Reading a nanobody interface on a cyclic nucleotide-binding domain

The target was a cyclic nucleotide-binding domain-containing protein from Bellilinea, possibly one domain of a longer chain. Its binding site was mostly helical, with adjoining loops, and the binder was a nanobody of 124 residues. The structures and outcomes below were all computed, and no measured affinity supports them.

Target sequence: MSTAEFRNFSIFEGLSPAKIEWLASQFEQQWLPANHTIFRQGDSADYLYLLATGKVIIRYKPYDGPPLTVATIQPGEIFGWSAVLGRHIYTSAAVTLEPSRLYRILGSRLQTVCDECPETGAMLYQRLARVAGEQKKTFAYRERVVAGTDFQYG

Starting nanobody: QVQLQESGGGLVQAGGSLRLSCAASGRTDITISLGWFRQAPGKEREFVAAIDRYIDDTYDADSVKGRFAISRDNAKNTVYLQMNSLKPEDTAVYYCAASTGFRNVYEEESVRYWGQGTQVTVSS

Here is the predicted structure of the unmutated complex.
Amino acid sequence: MSTAEFRNFSIFEGLSPAKIEWLASQFEQQWLPANHTIFRQGDSADYLYLLATGKVIIRYKPYDGPPLTVATIQPGEIFGWSAVLGRHIYTSAAVTLEPSRLYRILGSRLQTVCDECPETGAMLYQRLARVAGEQKKTFAYRERVVAGTDFQYG
Amino acid sequence: QVQLQESGGGLVQAGGSLRLSCAASGRTDITISLGWFRQAPGKEREFVAAIDRYIDDTYDADSVKGRFAISRDNAKNTVYLQMNSLKPEDTAVYYCAASTGFRNVYEEESVRYWGQGTQVTVSS
């Protein structure tokens, strides 16, 4: 497993090479074909994911509307943050758009690892919370725009 | 490394309101979740409410839903519990709780730091 690839993930930015090597050893690699559902909205959120290559979309199904693509995940980005934040239920679905390589970690495993390094844990938590907050703002905007745009399209 | 100080407890008539405060000091940068538990005489300590330091998520027990509201002031490292429509069964010692390591205090096992507690007494 190459730690050099892990340095490219922004949530690990600024960590020492030793810290990155240690964190990388906790993840498992996964290869998925195109159009593979990684998780569904409402599923128990067990895994946090890092996209190494390929493309993943995030879909949100509002109560009274069609599913919306609310984010596109590029290589170097993280998704599935509900595994370690909030109520541990995925608030959206994730689907591959093309053959993809990703890394995943059980949320419970990341919690245990971060118990041993509270400073690193707090930093990662804060970075994940920022990503989640940005995605939540995008979801709310897209939901509002689609509702208004549907009327205008007629 | 984290100290929690509760305040705002006291005696109040049924239907009344109180606001509890919990000020965190020390290594507050490692805390993830803060919240409240309570213990009535002869009963086990139970979860009341929790708030995340970084995301806009709050948690509350069914027994207090709609009556209690938790909030935070991160600049002061303080969380508040607004208790409205108080009932005699809300009488308890209320404890502030904090967690680290990607853990949330809604599970008592995840609590790393406890306050000393503040008494709330609701008279009928």

Numbering runs sequentially along each chain and follows no antibody scheme. At the outset, the nanobody's CDR1 lay against the target's Pro118, Glu119, Ala122 and Tyr125. CDR2 reached from Tyr125 and Ala129 to the target loop bearing Leu85 and Arg87, while CDR3 lay around the target's Val84, Leu110, Gln111 and Asp115. Each step mutated the working design, the best nanobody so far, and was compared with it.

The first step was I55F in CDR2, where Ile55 rested on the target's Leu85 and Ala129. Computed binding stayed about level, and isoleucine was retained. The ring kept both partners and also reached the target's Trp81, Gly86, Ala132 and Lys136. There was evidently room for a larger hydrophobe, but more contact did not mean a better design.

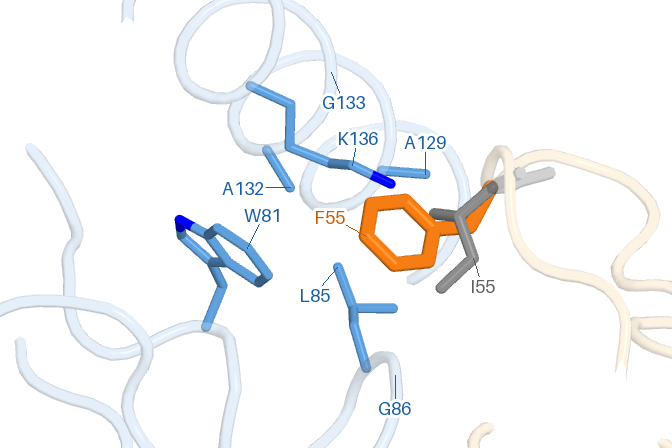
I55F near the target's Trp81, Leu85, Ala129 and Lys136, with the old side chain gray, the new one orange and target residues blue. Each close-up shows one of several predicted models, with close polar atoms joined by dashes; the text counts only contacts that most of the models share.

T100R changed a CDR3 threonine that had no consistent partner on the target. The variant came out far behind in the prediction and was dropped. Arginine only grazed the target's Asp115 and Pro118, forming no salt bridge. Its long side chain may have been hard to accommodate at this point in the loop.

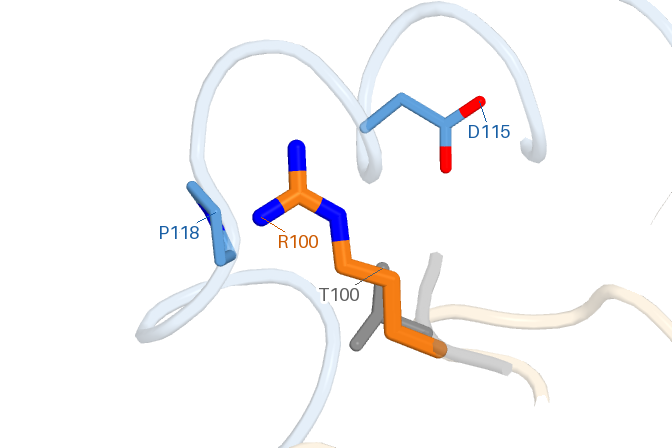
T100R beside the target's Asp115 and Pro118.

D52N removed the charge from CDR2's Asp52, which hydrogen-bonded to the target's Tyr125 and lay against it. Computed binding went down, so aspartate stayed. Asparagine preserved both interactions, while the nanobody's Arg103 settled against the target's Asp115 and its Phe102 lost touch with the target's Gly121. These small shifts did not clearly explain the decline.

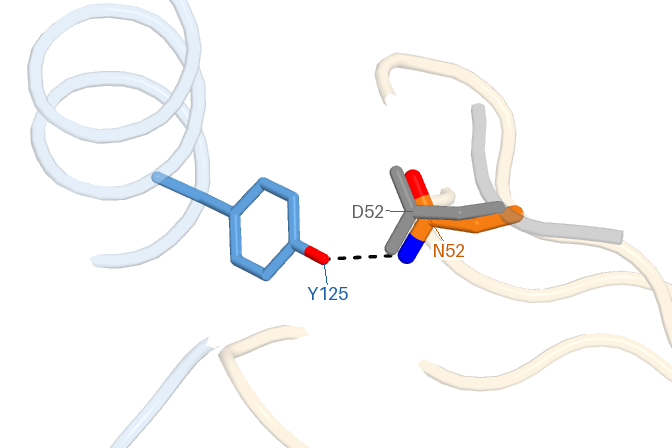
D52N beside the target's Tyr125.

I55A+T100S shortened two side chains: Ile55, which touched the target's Leu85 and Ala129, and Thr100, which had no regular contact. The pair was far inferior by the score and was discarded. No reliable binding arrangement emerged. Lost hydrophobic surface or a looser CDR3 could have been responsible, but neither mutation was tested alone.

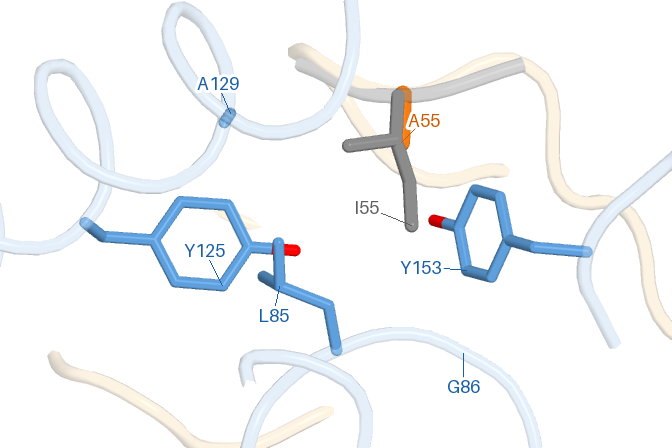
I55A with the target's Leu85, Gly86, Tyr125 and Ala129.

Y54F+G101S removed a hydroxyl in CDR2 and added one in CDR3. Tyr54 had lain against the target's Tyr125, Gln126 and Ala129, whereas Gly101 only brushed the target's Cys114. The pair was predicted to stabilize the complex and entered the working design. Phe54 kept Tyr125 and Gln126, and Ser101 met the target's Gln111 and hydrogen-bonded to its Asp115.

Neighboring CDR3 residues shifted too. Thr100 reached the target's Pro118, Arg103 bonded to the backbone of the target's Ala83, and Phe102 exchanged the target's Cys114, Gly121 and Leu124 for Gly107. Serine may have helped by adding a polar anchor and restricting the loop, though the gain could not be assigned to either mutation.

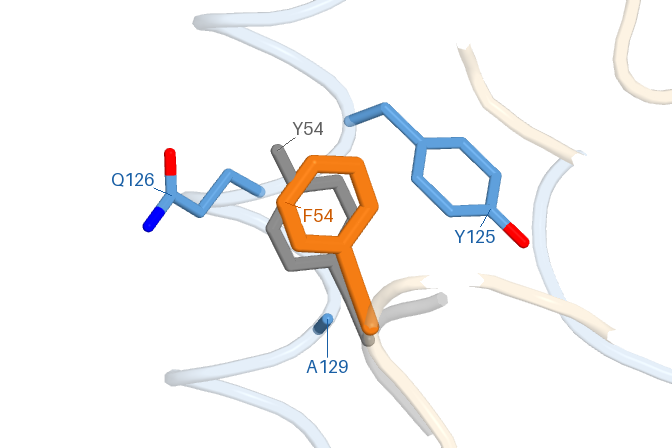
Y54F beside the target's Tyr125, Gln126 and Ala129.

R27E+F102D introduced two acids. In CDR1, Arg27 had formed a salt bridge with the target's Glu119. In CDR3, Phe102 had nestled among the target's Val84, Gly107, Leu110, Gln111 and Tyr125, with a backbone hydrogen bond to Gln111. Computed binding fell sharply, and both mutations were rejected. The nanobody's placement became uncertain. Either change was a plausible cause, since one set like charges together and the other put a carboxylate in a largely nonpolar pocket.

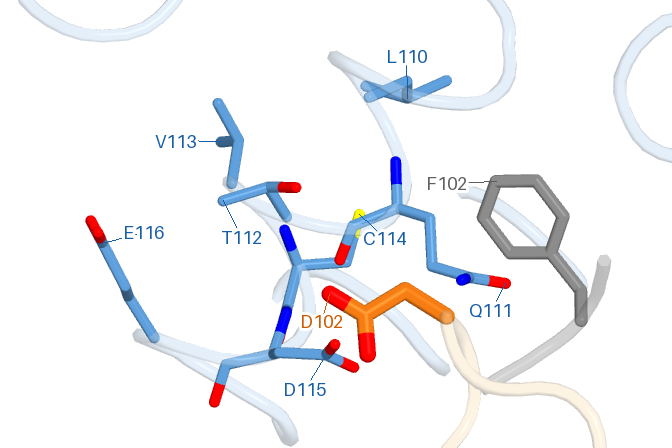
F102D, laid onto the earlier design's pose, near the target's Leu110, Gln111, Cys114 and Asp115.

R103G stripped the side chain from Arg103, which lay along the target's His88, Gly107, Ser108 and Gln111 and hydrogen-bonded to Gln111 and the Ala83 backbone. This came out far behind in the prediction, and arginine remained. The variant had no dependable pose. Glycine probably gave up both the reach and the hydrogen-bond donors of arginine while making CDR3 more flexible.

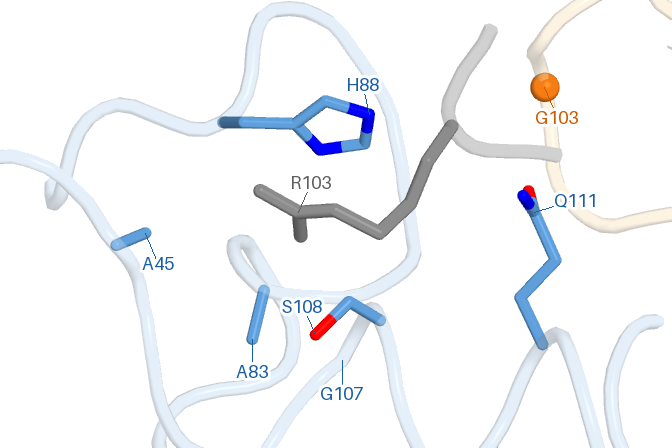
R103G, laid onto the earlier design's pose, near the target's Ala83, His88, Gly107 and Gln111.

D29V+D57K replaced two peripheral aspartates. CDR1's Asp29 skimmed the target's Ala122, and CDR2's Asp57 skimmed the target's Gly86. The pair was predicted to destabilize the complex greatly and was set aside. It could not be positioned with confidence. Lysine might have been repelled by the target's nearby Arg87, although the valine could equally have contributed.

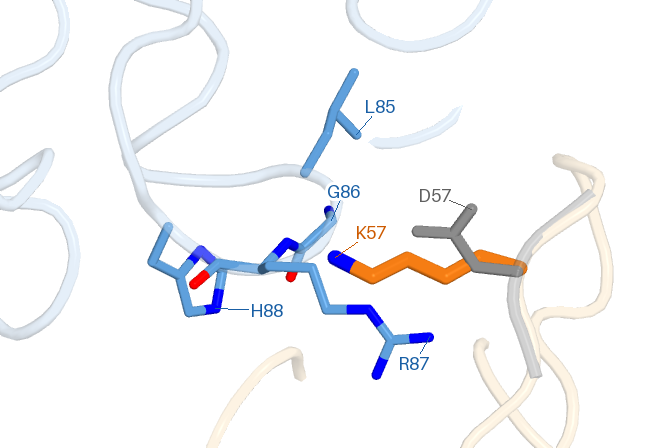
D57K, laid onto the earlier design's pose, near the target's Gly86, Arg87 and His88.

R27K exchanged one base for another where Arg27 leaned on the target's Glu119 and paired with its charge. The prediction was essentially unchanged, so arginine was kept. Lysine maintained the salt bridge without the packing, suggesting that charge mattered more here than exact shape.

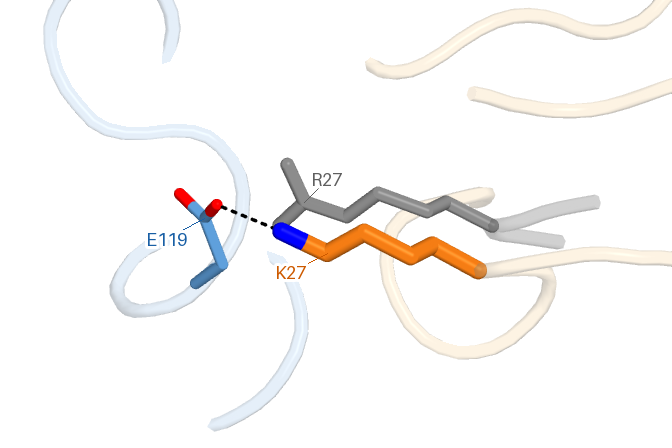
R27K beside the target's Glu119.

D29E lengthened Asp29, which had only a glancing contact with the target's Ala122. The two designs were about even by the score, and the working design stood. Glutamate made the same faint contact, as might be expected of a conservative change at the rim.

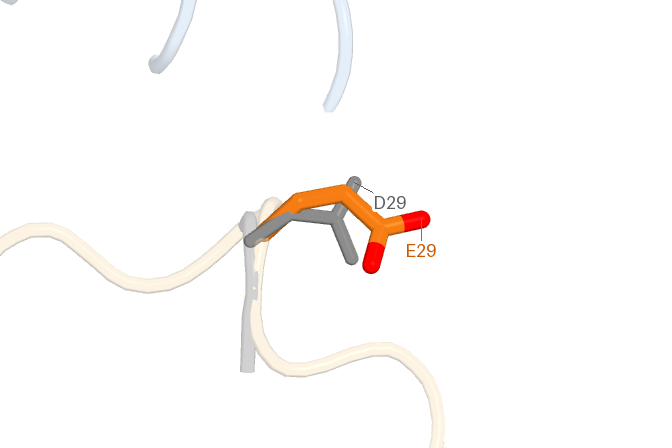
D29E, with no target residue close enough to be drawn.

T100Y+F102W enlarged two CDR3 residues: Thr100, resting on the target's Pro118, and Phe102, in the pocket bounded by the target's Val84, Leu110, Gln111 and Tyr125. Computed binding went down steeply, and neither was adopted. Tyrosine still touched Pro118, and tryptophan held most of the pocket while adding the target's Cys114 and Gly121. The nanobody's Ile32 gained the target's Ala122, but its Arg112 lost a hydrogen bond to the backbone of the target's Asp115. The combined bulk may have strained the loop, with neither ring's share established.

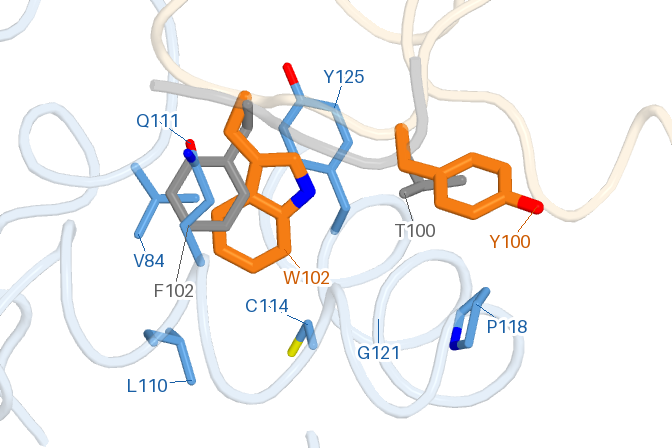
F102W and T100Y among the target's Val84, Leu110, Gln111, Pro118 and Tyr125.

D52N was then applied to the design carrying Phe54 and Ser101, in which Asp52 still touched and hydrogen-bonded to the target's Tyr125. It came out ahead in the prediction and joined the working design. Asparagine kept the hydrogen bond but not the packing. The nanobody's Asp57 gained a salt bridge to the target's Arg87, and its Ile32 and Ile55 reached the target's Cys114 and Tyr125, respectively, while Phe102 left the target's Gly107.

The same mutation had lowered computed binding earlier, so removing the charge was not beneficial in itself. More likely, the amide allowed a better overall fit once the surrounding loops had changed.

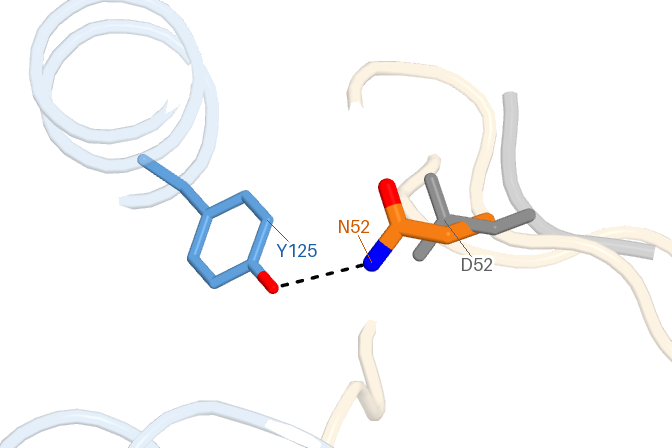
D52N with the target's Tyr125.

T100R also returned in a new setting, for Thr100 now hydrogen-bonded to the target's Asp115 and made a backbone hydrogen bond with the target's Gln111. The variant was far inferior by the score and was dropped. No trustworthy pose was found. Since arginine had also fared badly before those bonds existed, poor accommodation of its side chain seemed a likelier common cause than their loss.

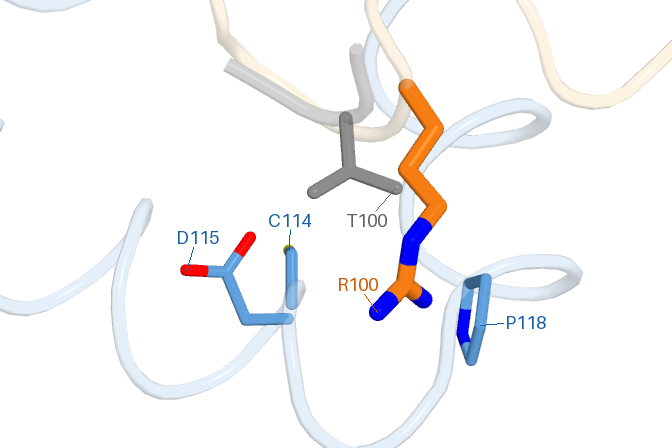
T100R near the target's Cys114, Asp115 and Pro118.

R103I put a branched hydrophobe in place of Arg103, which hydrogen-bonded to the target's Ala83, His88 and Gln111 and lay against His88 and Gly107. Computed binding dropped a long way, so arginine was retained. Isoleucine touched only Gly107. In CDR2, Asn52 regained packing with the target's Tyr125, but Ile55, Asp57 and Tyr59 lost the target's Tyr125, Arg87 and Gly86, respectively. Together with the glycine result, this suggested that a long polar side chain here helped seat the whole nanobody.

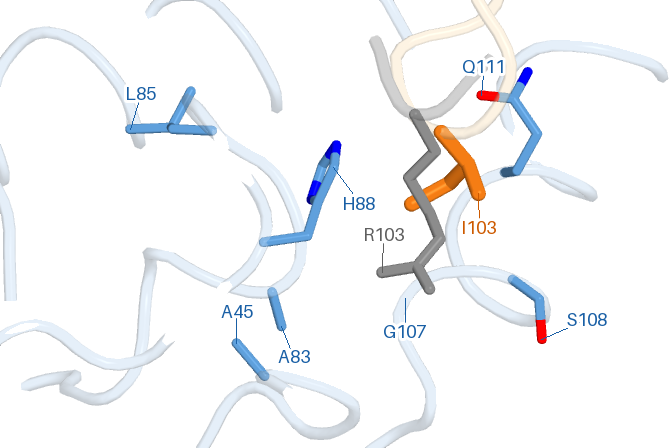
R103I among the target's Ala83, His88, Gly107 and Gln111.

R112K altered the nanobody's Arg112, a CDR3 residue hydrogen-bonded to the backbone of the target's Asp115. It was predicted to destabilize the complex substantially and was not kept. Lysine found no lasting partner, and the nanobody's Arg103 lost its hold on the target's His88. Unlike at position 27, charge alone was insufficient, perhaps because the backbone bond required the reach and geometry of the guanidinium group.

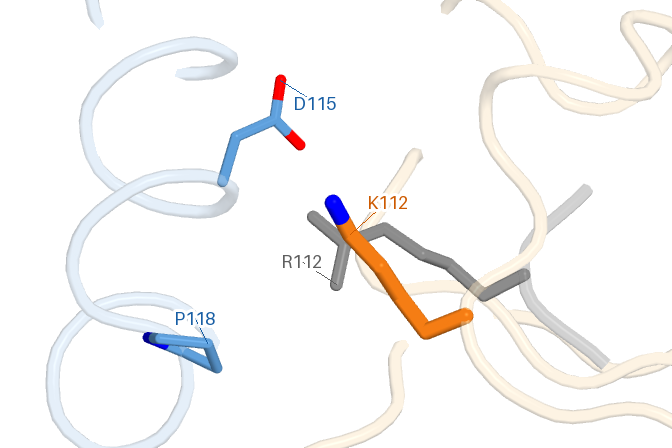
R112K near the target's Asp115 and Pro118.

I55F+T100R combined two earlier mutations. Ile55 now touched the target's Tyr125 and Ala129, and Thr100 bonded to the target's Gln111 and Asp115. The pair finished far behind in the prediction and was discarded. Its pose was unresolved. Arginine was the likelier cause, having produced a large decline by itself on this same design, whereas phenylalanine had been neutral on the starting one.

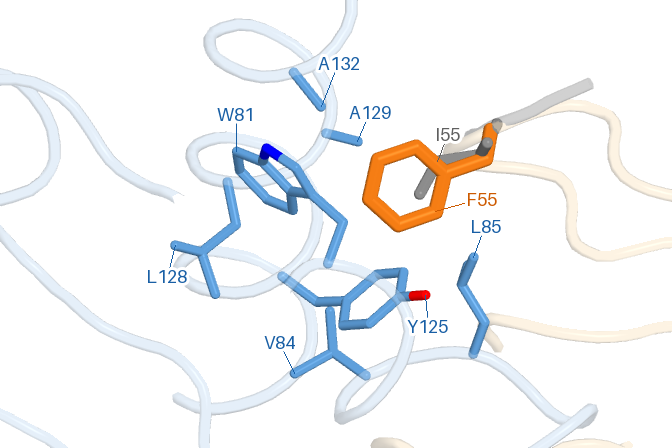
I55F, laid onto the earlier design's pose, near the target's Trp81, Leu85, Tyr125 and Ala129.

S101V replaced Ser101, which by now hydrogen-bonded to the target's Gln111. Computed binding went down heavily, and serine stayed. Valine touched Gln111 without bonding to it. The nanobody's Thr100 also lost its bond to that residue, and its Ile32 and Ile55 lost the target's Cys114 and Tyr125. The missing hydroxyl and added branching probably disturbed the seating of CDR3.

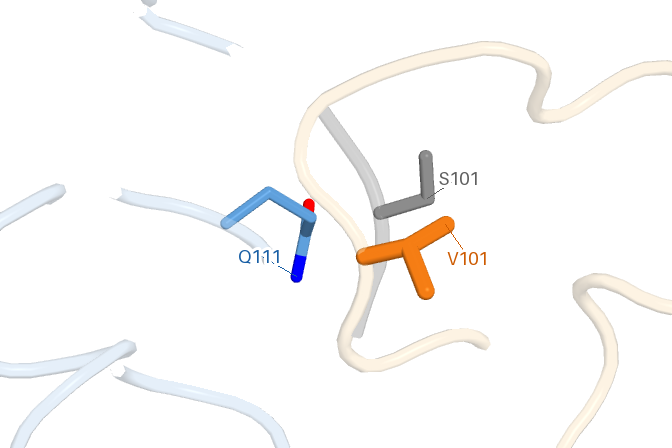
S101V beside the target's Gln111.

The best design overall carried D52N+Y54F+G101S. It was far superior to the start by the score, although its predicted interface was only moderately confident.

Final nanobody: QVQLQESGGGLVQAGGSLRLSCAASGRTDITISLGWFRQAPGKEREFVAAINRFIDDTYDADSVKGRFAISRDNAKNTVYLQMNSLKPEDTAVYYCAASTSFRNVYEEESVRYWGQGTQVTVSS

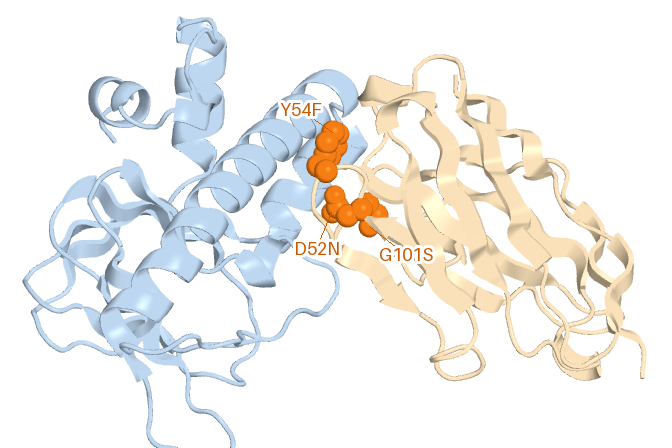
The whole final complex, with the target pale blue, the nanobody pale orange and side chains that differ from the start as orange spheres.

For this target, the predictions favored an interface centered on CDR3. Small hydroxyl-bearing residues at nanobody positions 100 and 101 engaged the target's Gln111 and Asp115, while Phe102 filled the pocket of the target's Val84, Leu110, Cys114 and Tyr125. Arginines at 103 and 112 reached the target backbone at Ala83 and Asp115. Around this core, the preferred design placed hydrophobic Ile32, Phe54 and Ile55 against the target's Tyr125, with Asn52 bonding to it, an advantage seen only alongside Phe54 and Ser101. At the edges, either arginine or lysine at 27 complemented the target's Glu119, and Asp57 complemented its Arg87.

The predictions argued against arginine at 100, valine at 101, glycine or isoleucine at 103, and lysine at 112. Charge reversals at 27 and 57, aspartate at 102, larger rings at 100 and 102, and trimming at 55 and 100 were also disfavored, but only in pairs that left their individual effects uncertain.